A methionine sits at the middle of a hydrophobic, largely helical surface on the target, a winged helix-turn-helix transcriptional regulator from a Candidatus Woesearchaeota archaeon. A 63-residue minibinder lays two helices across it. All structures and effects described here come from computation, with no experimental measurement.

Target sequence: MAEENKEAMRCRTILEVLGKPKEHVEEIIKKLVEKVKENPDSSVLSEKFAEIKPQGETMFSTFVELEIIFKGIESMIDFCFEFMPSSIEVEKPEQLTLRNRDITDFFNDLQARLHDTDMAARTLQAERDMLKRNFKIMIGNMITVLIKIGRNTLEDLSKYTGINKEEIQKHIEKLVEEGKIKEEGGVFTL

Starting binder: NKIRELRRAFRRLERIFALIERGVDNGGDDDDNEEELEEARKVFKKAAQLFREIDKEMEEAEQ

Folding the sequences together gives this model.
């Protein structure tokens, strides 16, 4: 890489941190910037820390904007894979010449990371879908037991499941459609 | 973790339902099922709460 490295690169980049509690997020973003500064192949020109903000109910996020000079394109690419910035803008130089090998290596590494992320997301979604299905089965089982012991009106079923009438009606309708329970005059039977 | 707690709650509910159904099959009275039904309500309420929390956390992780 040193053989092809002719020109320092000035970049503006954003690093983000998500986590909990708030004090931990603040500590991590500062340590992350310190780690960036330890790289002898780059020089940090400026750093602008954002306010820490809530992200959802339990998490916090923040970011830092860095202006960095890299000794060359390889140093910038290495930074991107190590620190995974949310954005990077090359301010100087206006034009670059890259070897085909450098381009190939970058895209192969990118594709591997994207694949791993996609597989993790698919696995999480599958687990979520399975839990939803299992919970629906358990709701149906509870309804059936309640009917067996004489708790067989919409009011009873809502009361003893803790599910509001509008929502539990959907489960009841599915059970009726499947032939697992019957409705007659506002009373459900097996 | 919460998923394990939810699975444990489902297993507990299955056991409680089996006890209630055996009582009904043997011609038991409603009084025989009151303690089991109350326990089932408590466990089911906990399971519903756990499921909502898990679902919310998974939705946030997708963003």
């Amino acid at each position: 890489m040193a053989e092809e490295n002719k020109e320092a690169m000035r970049c503006r980049t954003i690093l983000e941190v998500l986590g909990k509690p708030k004090e931990h997020v603040e500590e991590i973003i500062k340590k992350l910037v310190e780690k960036v500064k330890e790289n002898p192949d780059s020089s940090v020109l400026s750093e602008k820390f954002a306010e820490i903000k809530p992200q959802g109910e339990t998490m916090f996020s923040t970011f830092v904007e860095l202006e960095i000079i890299f000794k060359g394109i390889e140093s910038m690419i290495d930074f991107c894979f190590e620190f995974m910035p949310s954005s990077i803008e090359v301010e100087k130089p206006e034009q670059l010449t890259l070897r085909n090998r450098d381009i190939t290596d970058f895209f192969n590494d990118l594709q591997a990371r994207l694949h791993d992320t996609d597989m993790a997301a698919r696995t999480l979604q599958a687990e979520r879908d399975m839990l939803k299905r299992n919970f629906k089965i358990m709701i149906g089982n509870m309804i059936t037991v309640l009917i067996k012991i004489g708790r067989n009106t919409l009011e009873d079923l809502s009361k003893y499941t803790g599910i509001n009438k509008e929502e539990i009606q959907k489960h009841i309708e599915k059970l009726v459609e499947e032939g697992k329970i019957k409705e007659e005059g506002g009373v459900f039977t097996l | 973790n919460k998923i394990r707690e939810l699975r444990r709650a489902f297993r507990r509910l299955e056991r409680i339902f089996a006890l209630i159904e055996r009582g009904v099959d043997n011609g038991g009275d409603d009084d025989d099922n009151e303690e089991e039904l109350e326990e089932a309500r408590k466990v089911f309420k906990k399971a519903a709460q756990l499921f909502r929390e898990i679902d919310k956390e998974m939705e946030e992780a997708e963003q």

That methionine is target Met138. Each variant is compared with its parent, the best design up to that point, and every replacement is in the binder.

The first variant is p.Phe10Leu + p.Asp55Glu. Phe10, on helix 1, lies against target Asn134, Phe135 and Met138, while Asp55, on helix 2, forms a salt bridge with target Arg128. Predicted affinity falls. The binder has no reliable placement, so a lost aromatic surface and a lengthened acid remain equally possible causes.

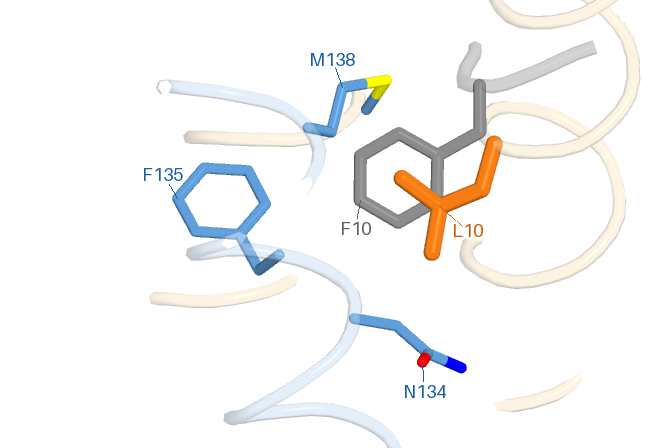
The site of p.Phe10Leu with target Asn134, Phe135 and Met138, showing the old side chain in gray, the new in orange and target residues in blue. Dashes in these pictures mark polar contacts in a single prediction; the discussion ignores those that don't recur across predictions.

In p.Glu21Thr, the outgoing helix 1 glutamate makes a salt bridge with target Lys148. Predicted binding is much stronger, and this becomes the parent. Threonine only grazes the lysine, so the contacts do not explain the gain, though the salt bridge is evidently dispensable in the model.

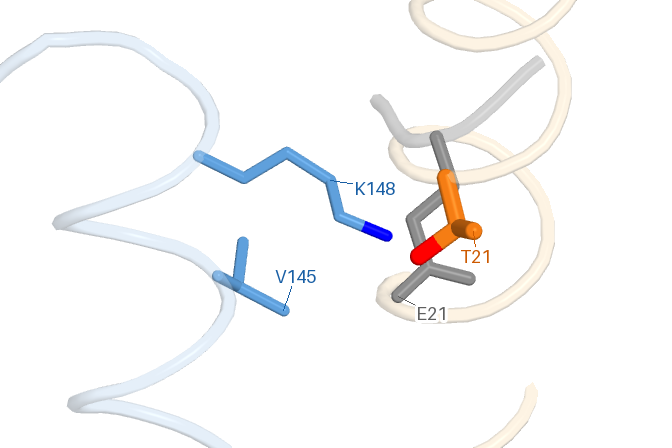
The replacement p.Glu21Thr beside target Val145 and Lys148.

Its neighbor Ile20 rests on target Val145 and is changed by p.Ile20Gln. Computed binding goes down sharply. The modelled arrangement is uncertain, but a polar amide is probably a poor cover for valine's hydrocarbon surface.

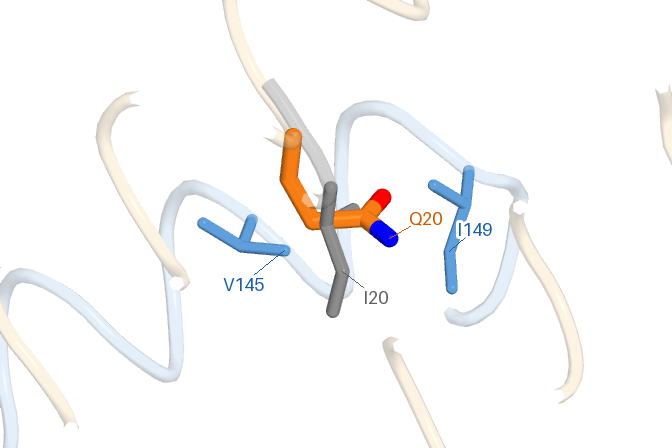
The replacement p.Ile20Gln near target Val145 and Ile149.

On helix 2, p.Phe44Tyr alters a ring nestled among target Met138, Ile139, Met142, Thr161 and Ile163. It is predicted to destabilize the complex severely. No dependable pose emerges; the pocket may lack room for the added hydroxyl, or a partner to repay its burial.

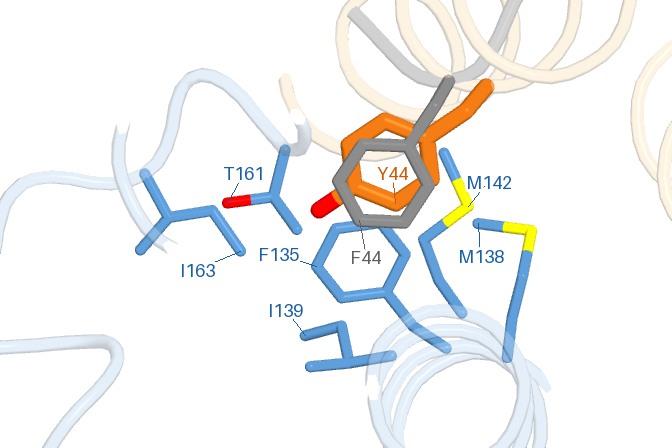
The replacement p.Phe44Tyr among target Phe135, Met138, Ile139, Met142, Thr161 and Ile163.

Next is p.Glu34Gln + p.Leu37Tyr, early in helix 2, where Glu34 pairs with target Arg151 and Leu37 contacts target Ile149. Predicted affinity falls steeply. Gln34 keeps no persistent contact, Tyr37 spreads over target Leu146, Ile149 and Tyr160, and binder Glu57 loses a salt bridge to target Lys20. Either the missing charge or the bulkier ring could be responsible.

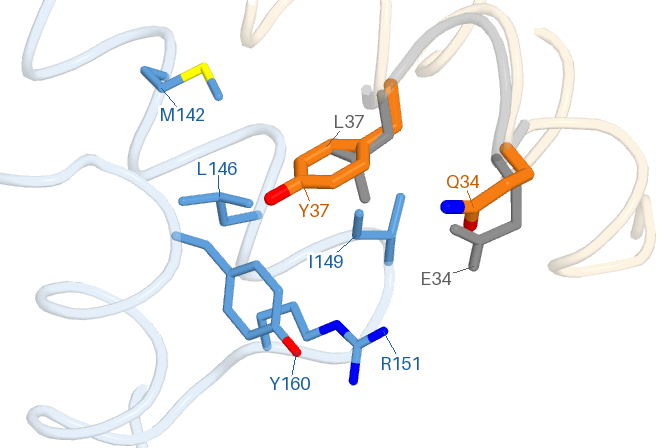
The replacements p.Glu34Gln + p.Leu37Tyr with target Met142, Leu146, Ile149, Arg151 and Tyr160.

With p.Leu13Pro, the change is to a helix 1 leucine that leans on target Met138. This is predicted to weaken binding greatly. The binder's position cannot be trusted, and the likely cause is proline's backbone, which lacks the amide hydrogen needed in mid-helix.

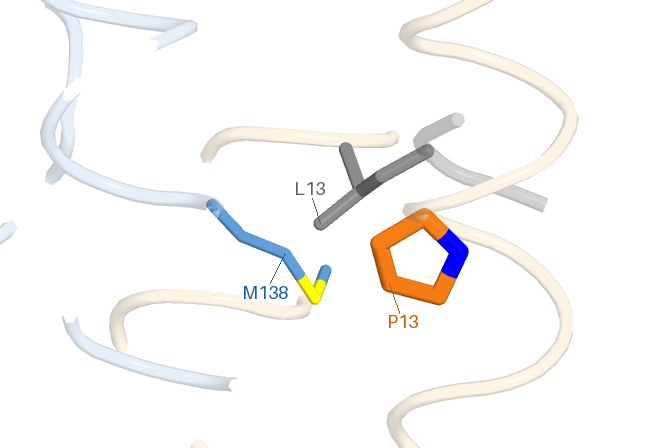
The replacement p.Leu13Pro next to target Met138.

Ala40, on helix 2, just reaches target Met142, and p.Ala40Val enlarges it. Predicted binding is far weaker. Valine does meet Met142, and the binder gains contacts around target Leu131 and Phe135, but binder Phe17 leaves target Val145, Phe44 leaves Thr161, and Ala48 leaves Phe135. The branched side chain seems to act as a wedge that shifts the binder.

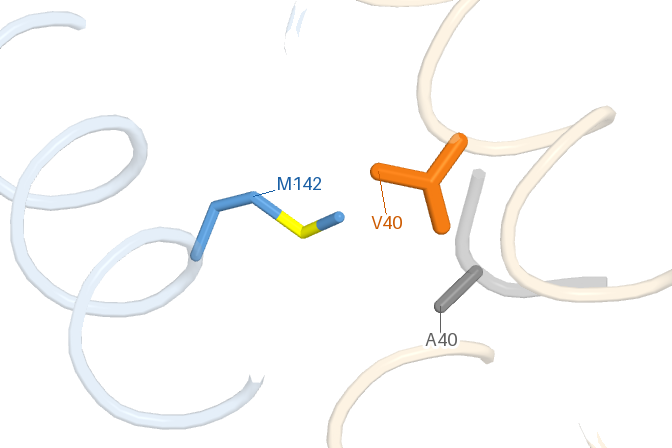
The replacement p.Ala40Val opposite target Met142.

Farther along helix 2, p.Phe51Tyr modifies a ring lying against target Leu131, Lys132 and Phe135. Computed binding goes up, and the replacement joins Thr21 in the parent. Tyrosine keeps the same partners. Binder Met58 gains target Leu131 and Glu62 gains Leu124, while binder Arg7 loses its salt bridge to target Glu127 and Val24 parts from Lys148. The hydroxyl may be tolerated because this site, beside a lysine, is more polar, with the benefit perhaps coming from a small reseating of the helix.

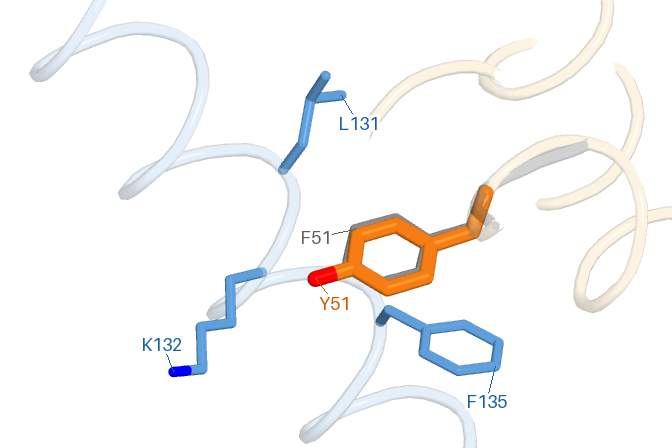
The replacement p.Phe51Tyr with target Leu131, Lys132 and Phe135, the old binder superimposed on the new pose.

The variant p.Ile3His + p.Ile20Glu changes helix 1 isoleucines that touch target Leu131 and Val145, respectively. Predicted affinity drops a long way. No credible pose is available and the two effects cannot be separated, although the result agrees with the earlier glutamine in suggesting that position 20 should be nonpolar.

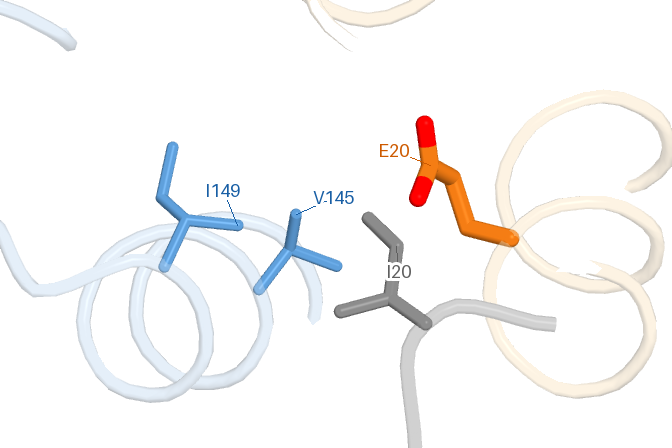
The replacement p.Ile20Glu near target Val145 and Ile149.

Lys42, on helix 2, has no lasting contact with the target when p.Lys42Arg is tried. Computed binding is essentially unchanged, and the parent stays. Arginine makes no lasting contact either, as suits a like-for-like exchange outside the interface. Binder Arg7 and Met58 pick up target Glu127 without evident benefit.

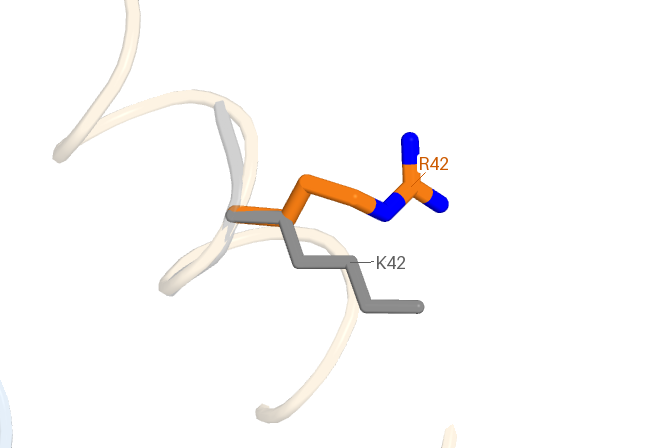
The replacement p.Lys42Arg, with the old binder superimposed on the new pose and no target residue close enough to draw.

In p.Asn1Ser + p.Arg41Glu, the terminal asparagine has no regular partner, whereas Arg41 on helix 2 lies along target Tyr160. The pair is predicted to stabilize the complex, and both are carried forward. Ser1 stays free, Glu41 keeps the tyrosine contact, and binder Lys45 gains a hydrogen bond to the backbone of target Lys159. An acid may suit that lysine's neighborhood or help orient Lys45, but neither replacement is tested alone.

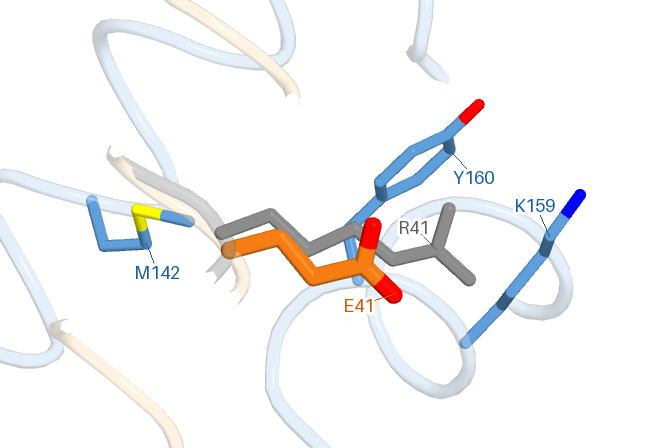
The replacement p.Arg41Glu with target Met142, Lys159 and Tyr160.

Back on helix 1, p.Glu14Asn shortens and neutralizes a residue that skims target Met138. Predicted affinity holds about level, so the parent is retained. Asparagine brushes Met138 and Asn141, apparently too lightly to matter.

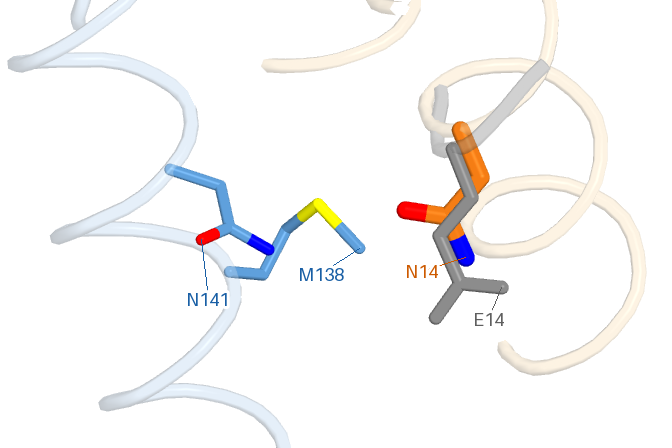
The replacement p.Glu14Asn beside target Met138 and Asn141.

The variant p.Phe44Trp returns to the ring held by target Phe135, Met138, Ile139, Met142, Thr161 and Ile163. Predicted binding is weaker. Tryptophan hydrogen bonds to the Thr161 backbone but gives up Ile163. Binder Glu14 moves onto target Met138, while Ala40 loses Met142 and Lys45 loses Thr161. Together with the tyrosine result, this suggests a pocket that fits phenylalanine and resists larger, more polar rings.

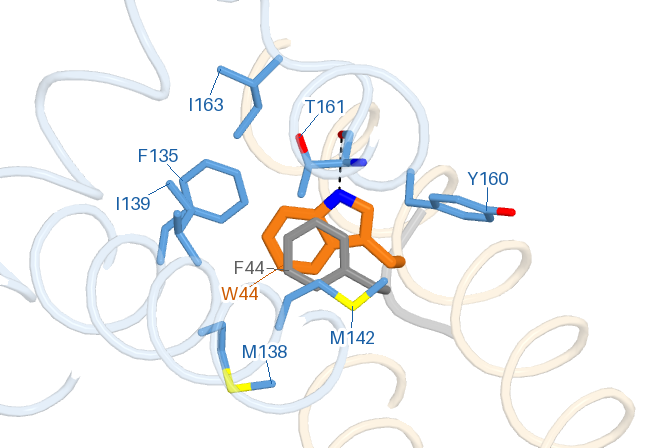
The replacement p.Phe44Trp among target Phe135, Met138, Ile139, Met142, Tyr160, Thr161 and Ile163.

In the current parent, Ile3 no longer contacts the target consistently, and p.Ile3Pro replaces it. Computed binding hardly moves, and the replacement is not kept. Proline also stays clear, while binder Glu60 gains a hydrogen bond to target Thr58. Proline is probably harmless here because a helix's first turn does not need its amide hydrogen.

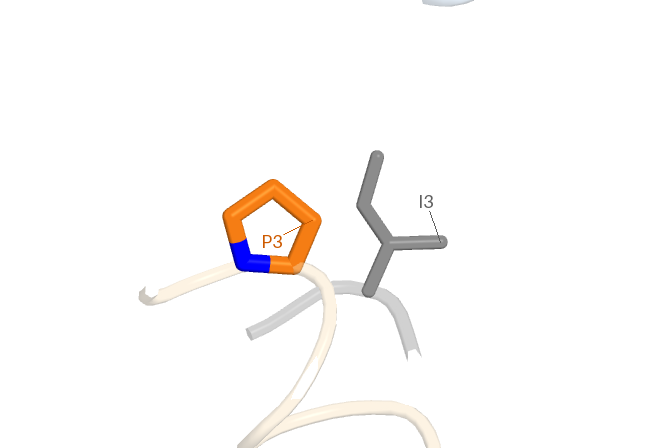
The replacement p.Ile3Pro, with no target residue near enough to draw.

With p.Asn33Arg, a long cation replaces a helix 2 asparagine that sits against target Ile149. Predicted binding is much the same, leaving the parent in place. Arginine only glances off Ile149, and binder Met58 adds target Glu127. This edge position seems to contribute little.

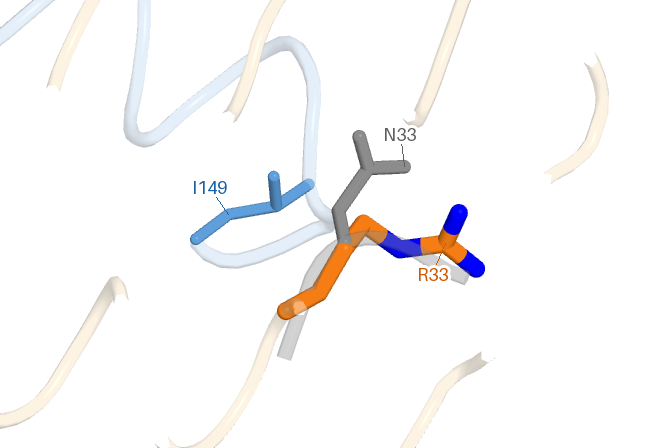
The replacement p.Asn33Arg next to target Ile149.

The replacement p.Ile54Val trims a helix 2 side chain in contact with target Leu131. Predicted affinity neither rises nor falls appreciably, and the parent stands. Valine keeps only a faint contact, which suggests that the extra carbon adds little.

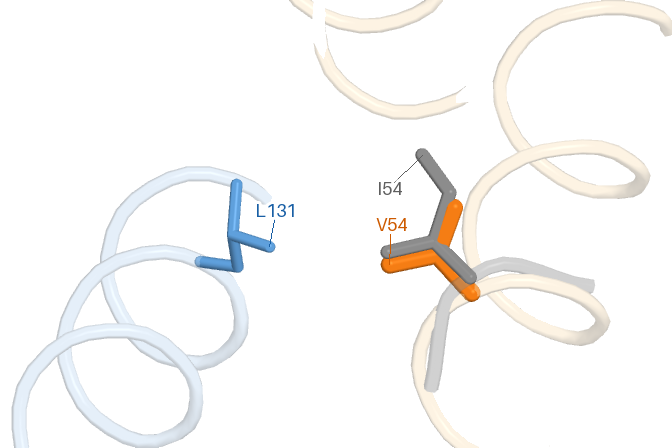
The replacement p.Ile54Val beside target Leu131.

The best design is therefore p.Asn1Ser + p.Glu21Thr + p.Arg41Glu + p.Phe51Tyr. Its predicted binding is much stronger than that of the starting binder, and its interface is modelled with confidence, with binder Thr21 now hydrogen bonded to target Lys148.

Final binder: SKIRELRRAFRRLERIFALITRGVDNGGDDDDNEEELEEAEKVFKKAAQLYREIDKEMEEAEQ

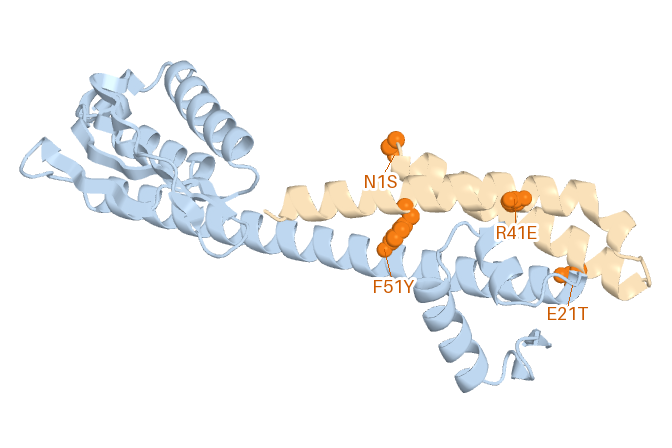
The whole final complex, with the target in pale blue, the binder in pale orange and side chains that differ from the start as orange spheres.

For this target, the predictions favor a closely fitted hydrophobic core over target Phe135, Met138, Met142 and Val145. On the binder, that means phenylalanine at 44, a small alanine at 40, a nonpolar residue at 20 and a helix-compatible one at 13. Binder Phe10, Phe17 and Leu37 complete this surface, although none is tested alone.

Around the core, the predictions favor tyrosine at binder position 51 and threonine at 21. The best design also has Glu41 beside target Tyr160, Glu34 paired with target Arg151, and Asp55, Glu59 and Glu62 around target Arg128, though their individual worth is unresolved. Binder positions 3, 14, 33, 42 and 54 tolerate the single replacements tried. What the predictions disfavor is extra bulk at 40 or 44, polarity against target Val145, and proline in the middle of a helix.